The binder covered a largely helical face of its target, a DUF2089 family protein from the Terrabacteria group. A short loop crossed this surface, which mixed aromatic and aliphatic side chains with acidic and basic ones.

Target sequence: MNMKNVPEWVLALETEDMEFIKNFVLKSGSLKEIATLYGVSYPTVRLKLDRLIEKIKINDAADNEEFIKFIKKLSIEDRISVEDAKLIIEKYKQEKDEE

The starting design, an antibody Fv: VH: QVHLEESGGGLVKPGGSLRLSCVASGFTFYDYGISWIRQAPGKGLEWLSYIVIALNLISNADSMKGRFTISRDNARSSLYLQVHSLRVEDTAVYYCARATSPNSKGDDAFTHWGQGTLVTVSS VL: QSALTQPPSASGTPGQRVTISCSGSSSNIGSYGVHWYQQLPGTAPKLLIYSNNKRASGVPDRFSGSRSGTSASLAISGLRSEDEADYYCAAFDDSTGSWVFGTGTKVTVL

Heavy- and light-chain residues carry the prefixes H: and L:, target residues carry none, and numbering runs sequentially along each chain. All structures and binding outcomes were computed; none came from experiment.

In the starting model, CDR-H2 lay against F20, Y38, L47 and K48 and hydrogen-bonded to D17, T44, K48 and R51. H:Y30 of CDR-H1 bonded to E16, CDR-H3 met G39, S41 and P43, and the light chain covered P43 and L47.

## Variant 1: L:S95G

Binding was examined for L:S95G, and the predicted result was near parity with the starting design. Neither serine nor glycine at this CDR-L3 position made lasting contact with the target, and the serine was kept.

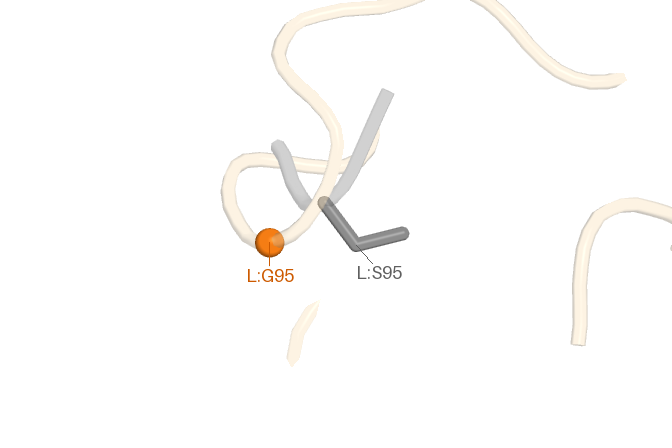
L:S95G, with no target residue near enough to draw; close-ups show the old side chain in gray, the new in orange and target residues in blue. These views use one predicted model apiece and draw its polar contacts as dashes; the text goes by what most predictions agree on, which may be fewer bonds.

## Variant 2: H:G33E + L:G97A

H:G33E + L:G97A, set against the starting design, was a stronger predicted binder. In CDR-L3, the glycine had only grazed L47, whereas alanine's methyl group settled against it, a natural nonpolar pairing. The CDR-H1 glutamate, replacing a glycine without steady contacts, just brushed V40.

Nearby, H:V52 gained contact with V40, H:A54 with Y38 and H:L57 with T44, while H:S59 lost its hydrogen bond to R51. Broader packing may explain the gain, though neither substitution could be credited alone. Both were carried forward.

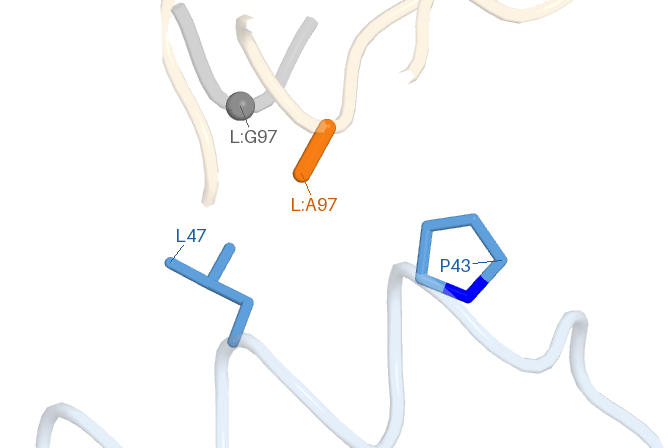
L:G97A beside P43 and L47.

## Variant 3: L:F92G

L:F92G was predicted to destabilize the complex greatly, and no reliable binding mode emerged. The CDR-L3 phenylalanine had rested on P43, an aromatic ring against a proline ring. Glycine presumably removed that cover and may also have loosened the loop. It was discarded.

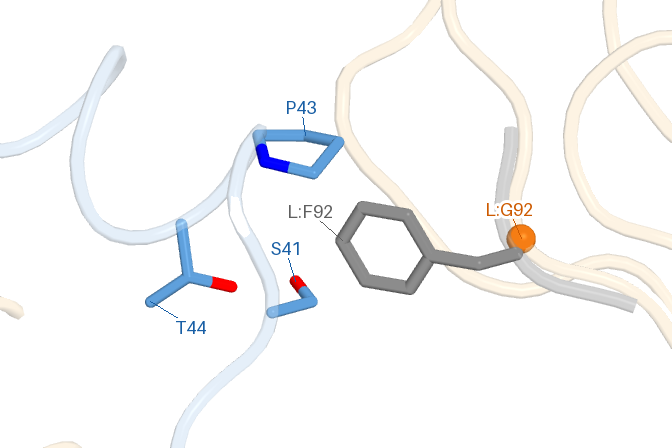
L:F92G laid onto the earlier pose, with S41, P43 and T44.

## Variant 4: L:F92H

For L:F92H, predicted binding was about level with the best design so far. The smaller, more polar histidine did not maintain the contact with P43. H:Y50 also lost its hydrogen bond and packing with T44, and H:V52 left V40. The contacts did not explain why these losses cost so little, although a ring may support the loop as glycine cannot. Phenylalanine stayed.

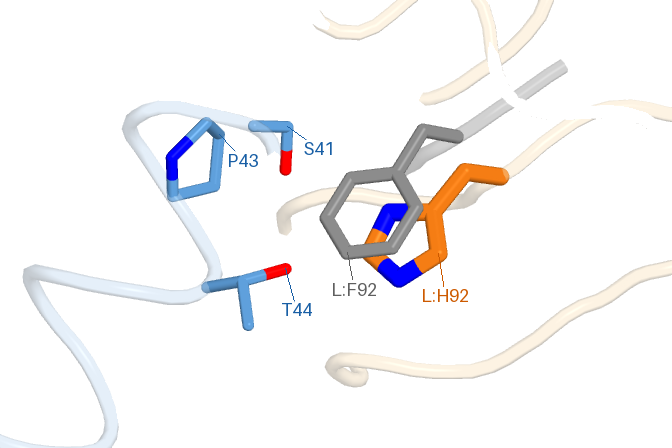
L:F92H with S41, P43 and T44.

## Variant 5: H:L55D

The H:L55D variant was a far weaker predicted binder and could not be placed with confidence. This CDR-H2 leucine had nestled among F20, Y38 and K48, with its backbone hydrogen-bonded to K48. Aromatic rings and a lysine's hydrocarbon stem suit a nonpolar partner, and a short carboxylate would probably pay heavily to shed its water there. Leucine was retained.

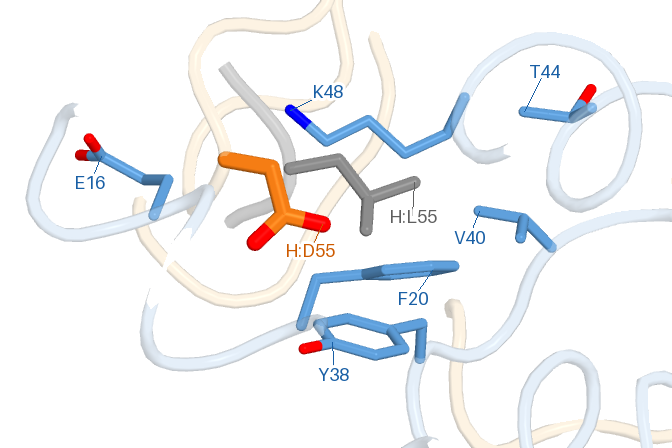
H:L55D laid onto the earlier pose, among E16, F20, Y38, V40, T44 and K48.

## Variant 6: H:L55R + H:S59A

H:L55R + H:S59A sharply destabilized the modelled complex, leaving its geometry uncertain. H:S59, also in CDR-H2, had only skimmed L47, R51 and D78. The likelier cause was therefore the long, charged arginine in leucine's nonpolar site beside K48, although the two changes were not separated. Neither was kept.

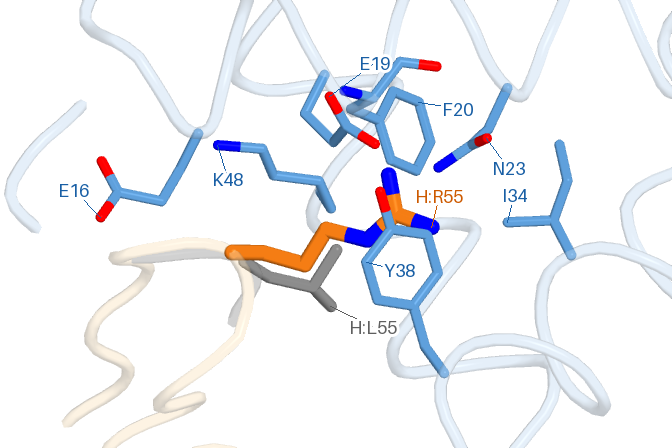
H:L55R laid onto the earlier pose, with neighbours including E16, F20, Y38 and K48.

## Variant 7: H:D31N + H:I58T

With H:D31N + H:I58T, the prediction was a loss of binding relative to the best design so far. In CDR-H1, aspartate had brushed Y38, and asparagine brushed both Y38 and G39. In CDR-H2, threonine preserved isoleucine's backbone hydrogen bond to R51, an interaction that needs no particular side chain.

H:E33 gained a hydrogen bond to T44, but H:R72 lost a salt bridge with E16. That exchange may have been unfavorable, though it could not be traced to either substitution. The pair was dropped.

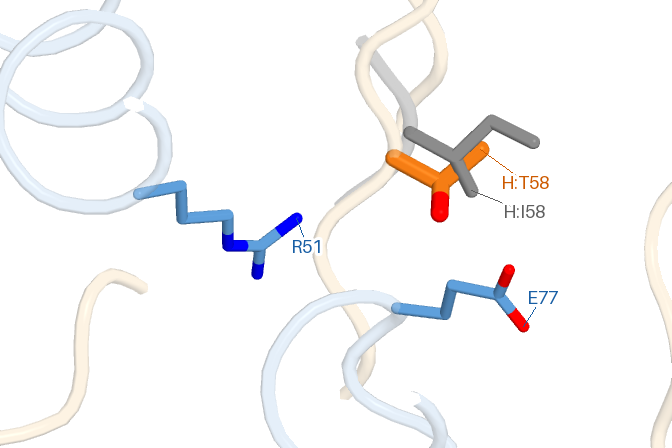
H:I58T near R51 and E77.

## Variant 8: H:D108I

H:D108I bound more strongly in the prediction than the best design so far. The CDR-H3 aspartate had hydrogen-bonded to the backbone of S41; isoleucine instead leaned on V40, and L:A97 gained contact with P43. Meanwhile, H:N60 lost its hydrogen bonds with D78, and H:K65 its salt bridge to that residue.

The improvement despite these polar losses suggested that covering the target's valine was worth more than holding a charge beside this loop. The isoleucine was carried forward.

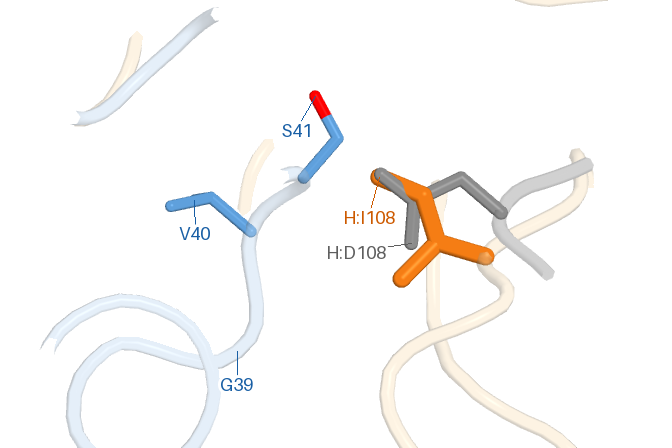
H:D108I beside G39, V40 and S41.

## Variant 9: H:D31N + H:S59M

H:D31N + H:S59M was computed to stabilize the complex. Asparagine, like aspartate, made only glancing contact with Y38. Methionine lay against L47, which serine had scarcely reached. H:L55 extended its packing to V40 and the H:K65 salt bridge with D78 returned, while H:L57 lost contact with T44.

A long, flexible, nonpolar side chain suits an exposed leucine, making methionine the more plausible contributor, but it was not tested alone. Both substitutions were adopted.

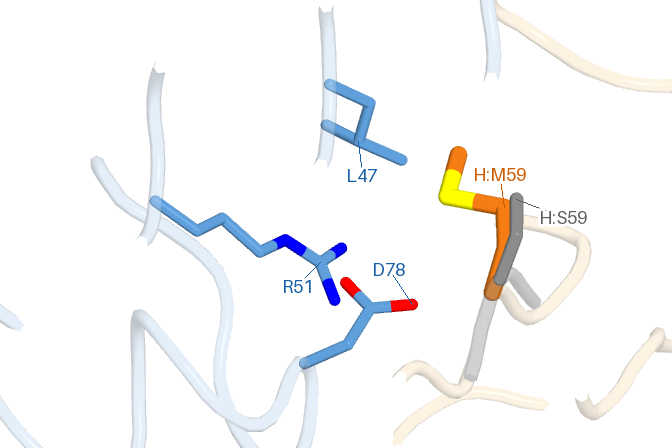
H:S59M with L47, R51 and D78, the old binder laid onto the new pose.

## Variant 10: H:S101Y

For H:S101Y, predicted binding fell far below that of the best design so far. The CDR-H3 serine had made no persistent contact, whereas tyrosine pressed against G39. An added contact was thus no guarantee of benefit. The contacts left the loss unexplained, though a bulky ring might have crowded the target's loop or strained CDR-H3. Serine remained.

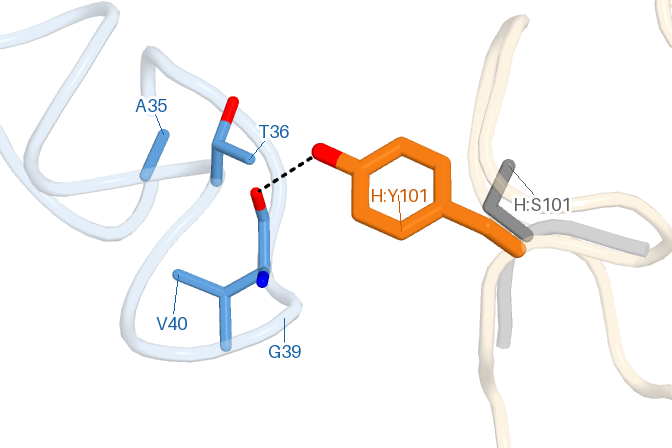
H:S101Y near A35, T36, G39 and V40.

## Variant 11: L:S95G

L:S95G, now set against the updated design, was an essentially equivalent predicted binder. Again neither residue engaged the target, suggesting that the serine hydroxyl contributed little to recognition. The substitution was not adopted.

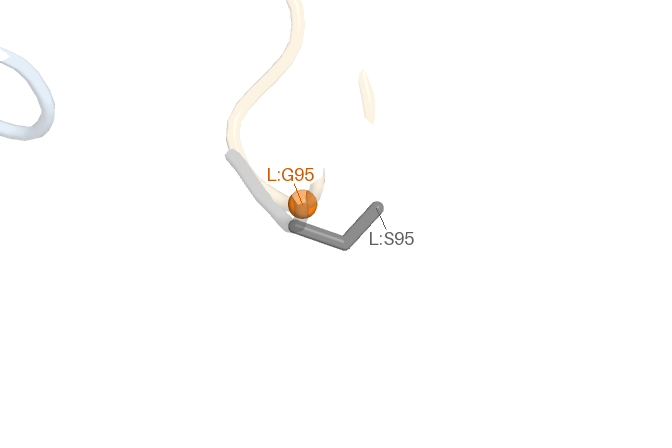
L:S95G, with no target residue within drawing distance.

## Variant 12: H:L55K + H:L57F

H:L55K + H:L57F severely destabilized the predicted complex, and no dependable pose was found. H:L55 had contacted F20, Y38, V40 and K48, while its CDR-H2 neighbour H:L57 lay along L47, K48 and R51. Lysine brought charge to the first site and phenylalanine a rigid ring to the second. Either could have disrupted the fit, and both were rejected.

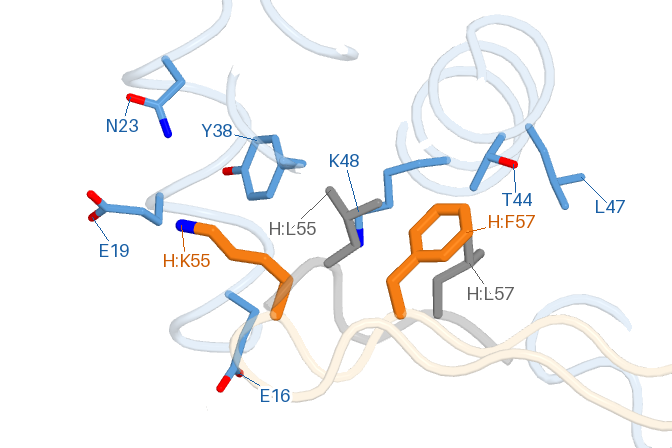
H:L55K + H:L57F laid onto the earlier pose, with neighbours including Y38, T44, L47 and K48.

## Variant 13: H:L55F + L:F92L

The computed result for H:L55F + L:F92L was a large loss of binding. H:F55 kept all of leucine's contacts and added T44 and V45, and H:I108 gained S41. In the light chain, phenylalanine had covered S41 and P43, but leucine only grazed S41.

The larger heavy-chain ring may have overfilled its site, or the branched light-chain residue may have fitted poorly beside P43. The pair could not distinguish these possibilities and was set aside.

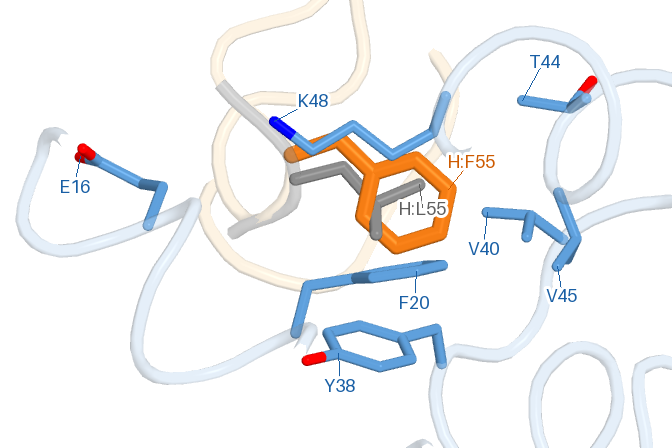
H:L55F among E16, F20, Y38, V40, T44, V45 and K48.

## Variant 14: L:W99A

L:W99A was a much weaker predicted binder than the best design so far, although neither residue at this CDR-L3 position steadily touched the target. The effects appeared elsewhere: H:L55 lost V40, L:F92 lost S41 and L:A97 lost P43, while H:I108 gained S41.

A large residue here often sits between the two variable domains, so the tryptophan probably braced the binding loops from behind. It was retained.

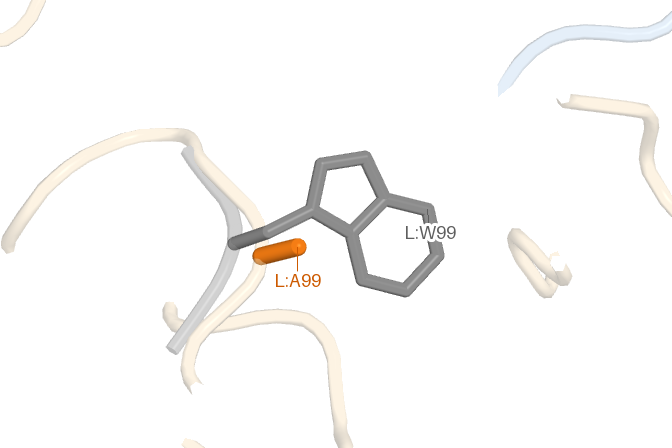
L:W99A, with no target residue close enough to show.

## Variant 15: H:L55I + H:L57I

H:L55I + H:L57I was predicted to destabilize the complex markedly. H:I55 kept F20, Y38 and K48, including the backbone bond, but lost V40. H:I57 met the same residues as leucine had. Across the interface, L:A97 lost both P43 and L47, while H:I108 gained S41.

Isoleucine matches leucine in size but branches nearer the backbone, so shape at one or both positions probably mattered as well as hydrophobicity. Both leucines stayed.

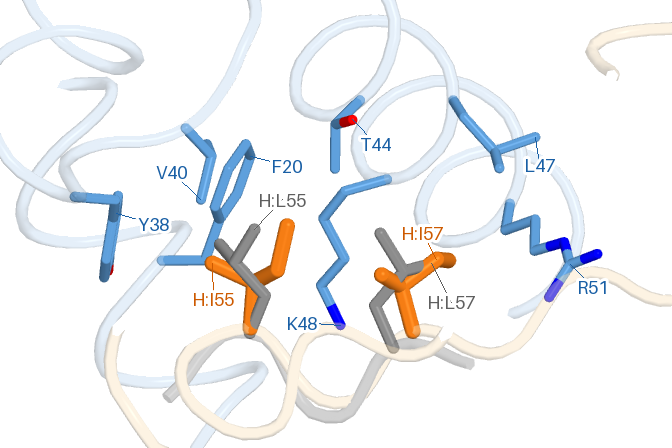
H:L55I + H:L57I against F20, Y38, V40, T44, L47, K48 and R51.

## Variant 16: L:F92M

Binding of L:F92M showed a predicted gain over the best design so far. Methionine covered S41 and P43 just as phenylalanine had, so the contacts alone did not account for the difference. Its unbranched, flexible chain may have followed this surface more closely than a ring, with a reach that glycine and leucine lacked. It was carried forward.

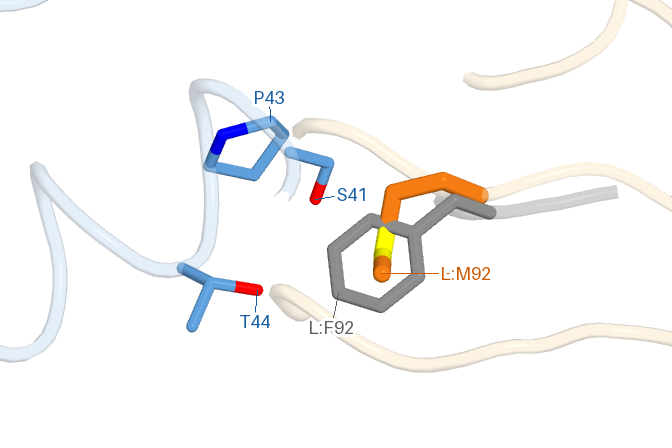
L:F92M beside S41, P43 and T44.

## Variant 17: H:L57W + H:A99L

H:L57W + H:A99L was a far poorer predicted binder, with no trustworthy placement on the target. H:L57 had fitted along L47, K48 and R51, and H:A99 in CDR-H3 had lightly touched G39. Both substitutions added bulk close to the target, so crowding at either was plausible. Neither was kept.

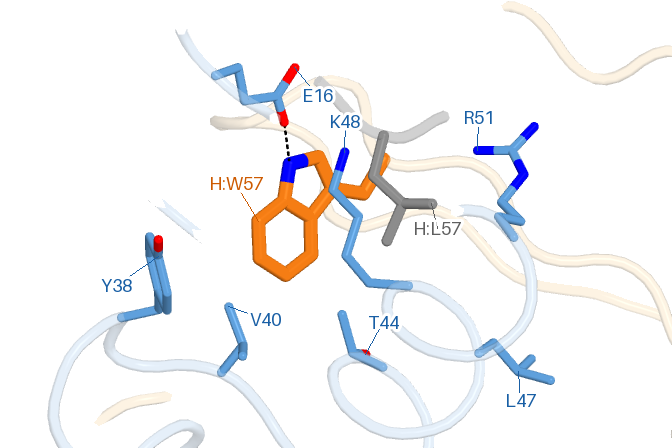
H:L57W with E16, Y38, V40, T44, L47, K48 and R51.

## Variant 18: H:N31F + H:L55A

H:N31F + H:L55A greatly destabilized the modelled complex, and its pose was unresolved. Phenylalanine replaced a residue at the fringe of Y38, while alanine was probably too short to span F20, Y38, V40 and K48 as leucine had. An underfilled site seemed likely, though the phenylalanine could also have contributed. The pair was discarded.

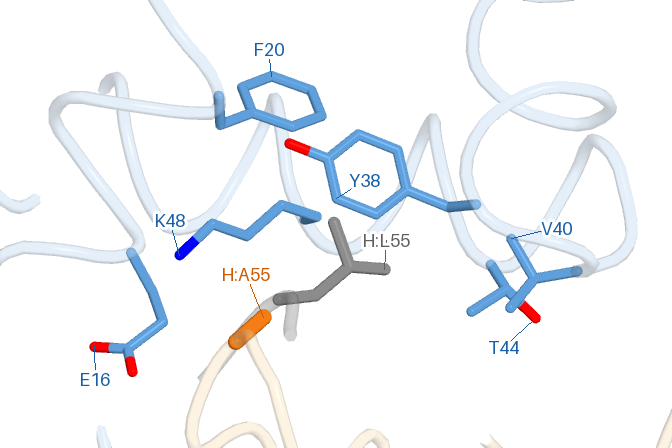
H:L55A laid onto the earlier pose, among E16, F20, Y38, V40, T44 and K48.

## What the target wants from a binder

The best design overall was variant 16, which combined H:D31N + H:G33E + H:S59M + H:D108I + L:F92M + L:G97A. It was predicted to bind far better than the start, with a confidently modelled interface.

Final sequence: VH: QVHLEESGGGLVKPGGSLRLSCVASGFTFYNYEISWIRQAPGKGLEWLSYIVIALNLIMNADSMKGRFTISRDNARSSLYLQVHSLRVEDTAVYYCARATSPNSKGDIAFTHWGQGTLVTVSS VL: QSALTQPPSASGTPGQRVTISCSGSSSNIGSYGVHWYQQLPGTAPKLLIYSNNKRASGVPDRFSGSRSGTSASLAISGLRSEDEADYYCAAMDDSTASWVFGTGTKVTVL

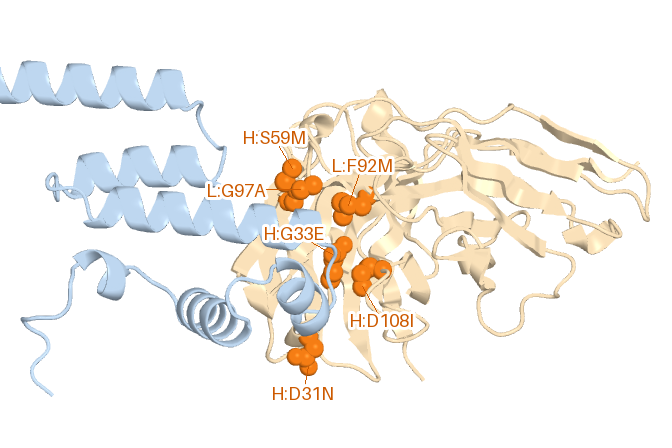
The final complex, with the target in pale blue, the binder in pale orange and side chains that differ from the start as orange spheres.

The predictions favored closely fitted nonpolar side chains, centred on CDR-H2. H:L55 occupied the site formed by F20, Y38, V40 and K48, and H:L57 lay along L47, K48 and R51. Every variant that replaced either fared far worse, although only H:L55D was tested alone. H:V52 and H:A54 extended this packing over V40 and Y38.

Around that core, the models preferred isoleucine to aspartate at H:108 against V40, and methionine at L:92 over S41 and P43. H:M59 and L:A97 added nonpolar cover to L47, each as part of an improving pair, while L:A97 and L:Y32 also met P43. Polar links completed the final interface: H:Y50 to T44, the backbones of H:L55 and H:I58 to K48 and R51, and salt bridges from H:K65 to D78 and L:D94 to R46.

The predictions argued against charge or altered shape at H:55, large rings at H:57 or H:101, glycine at L:92, and removal of the apparently supporting L:W99. They favored side chains that matched the surface, even over larger ones that touched more of it.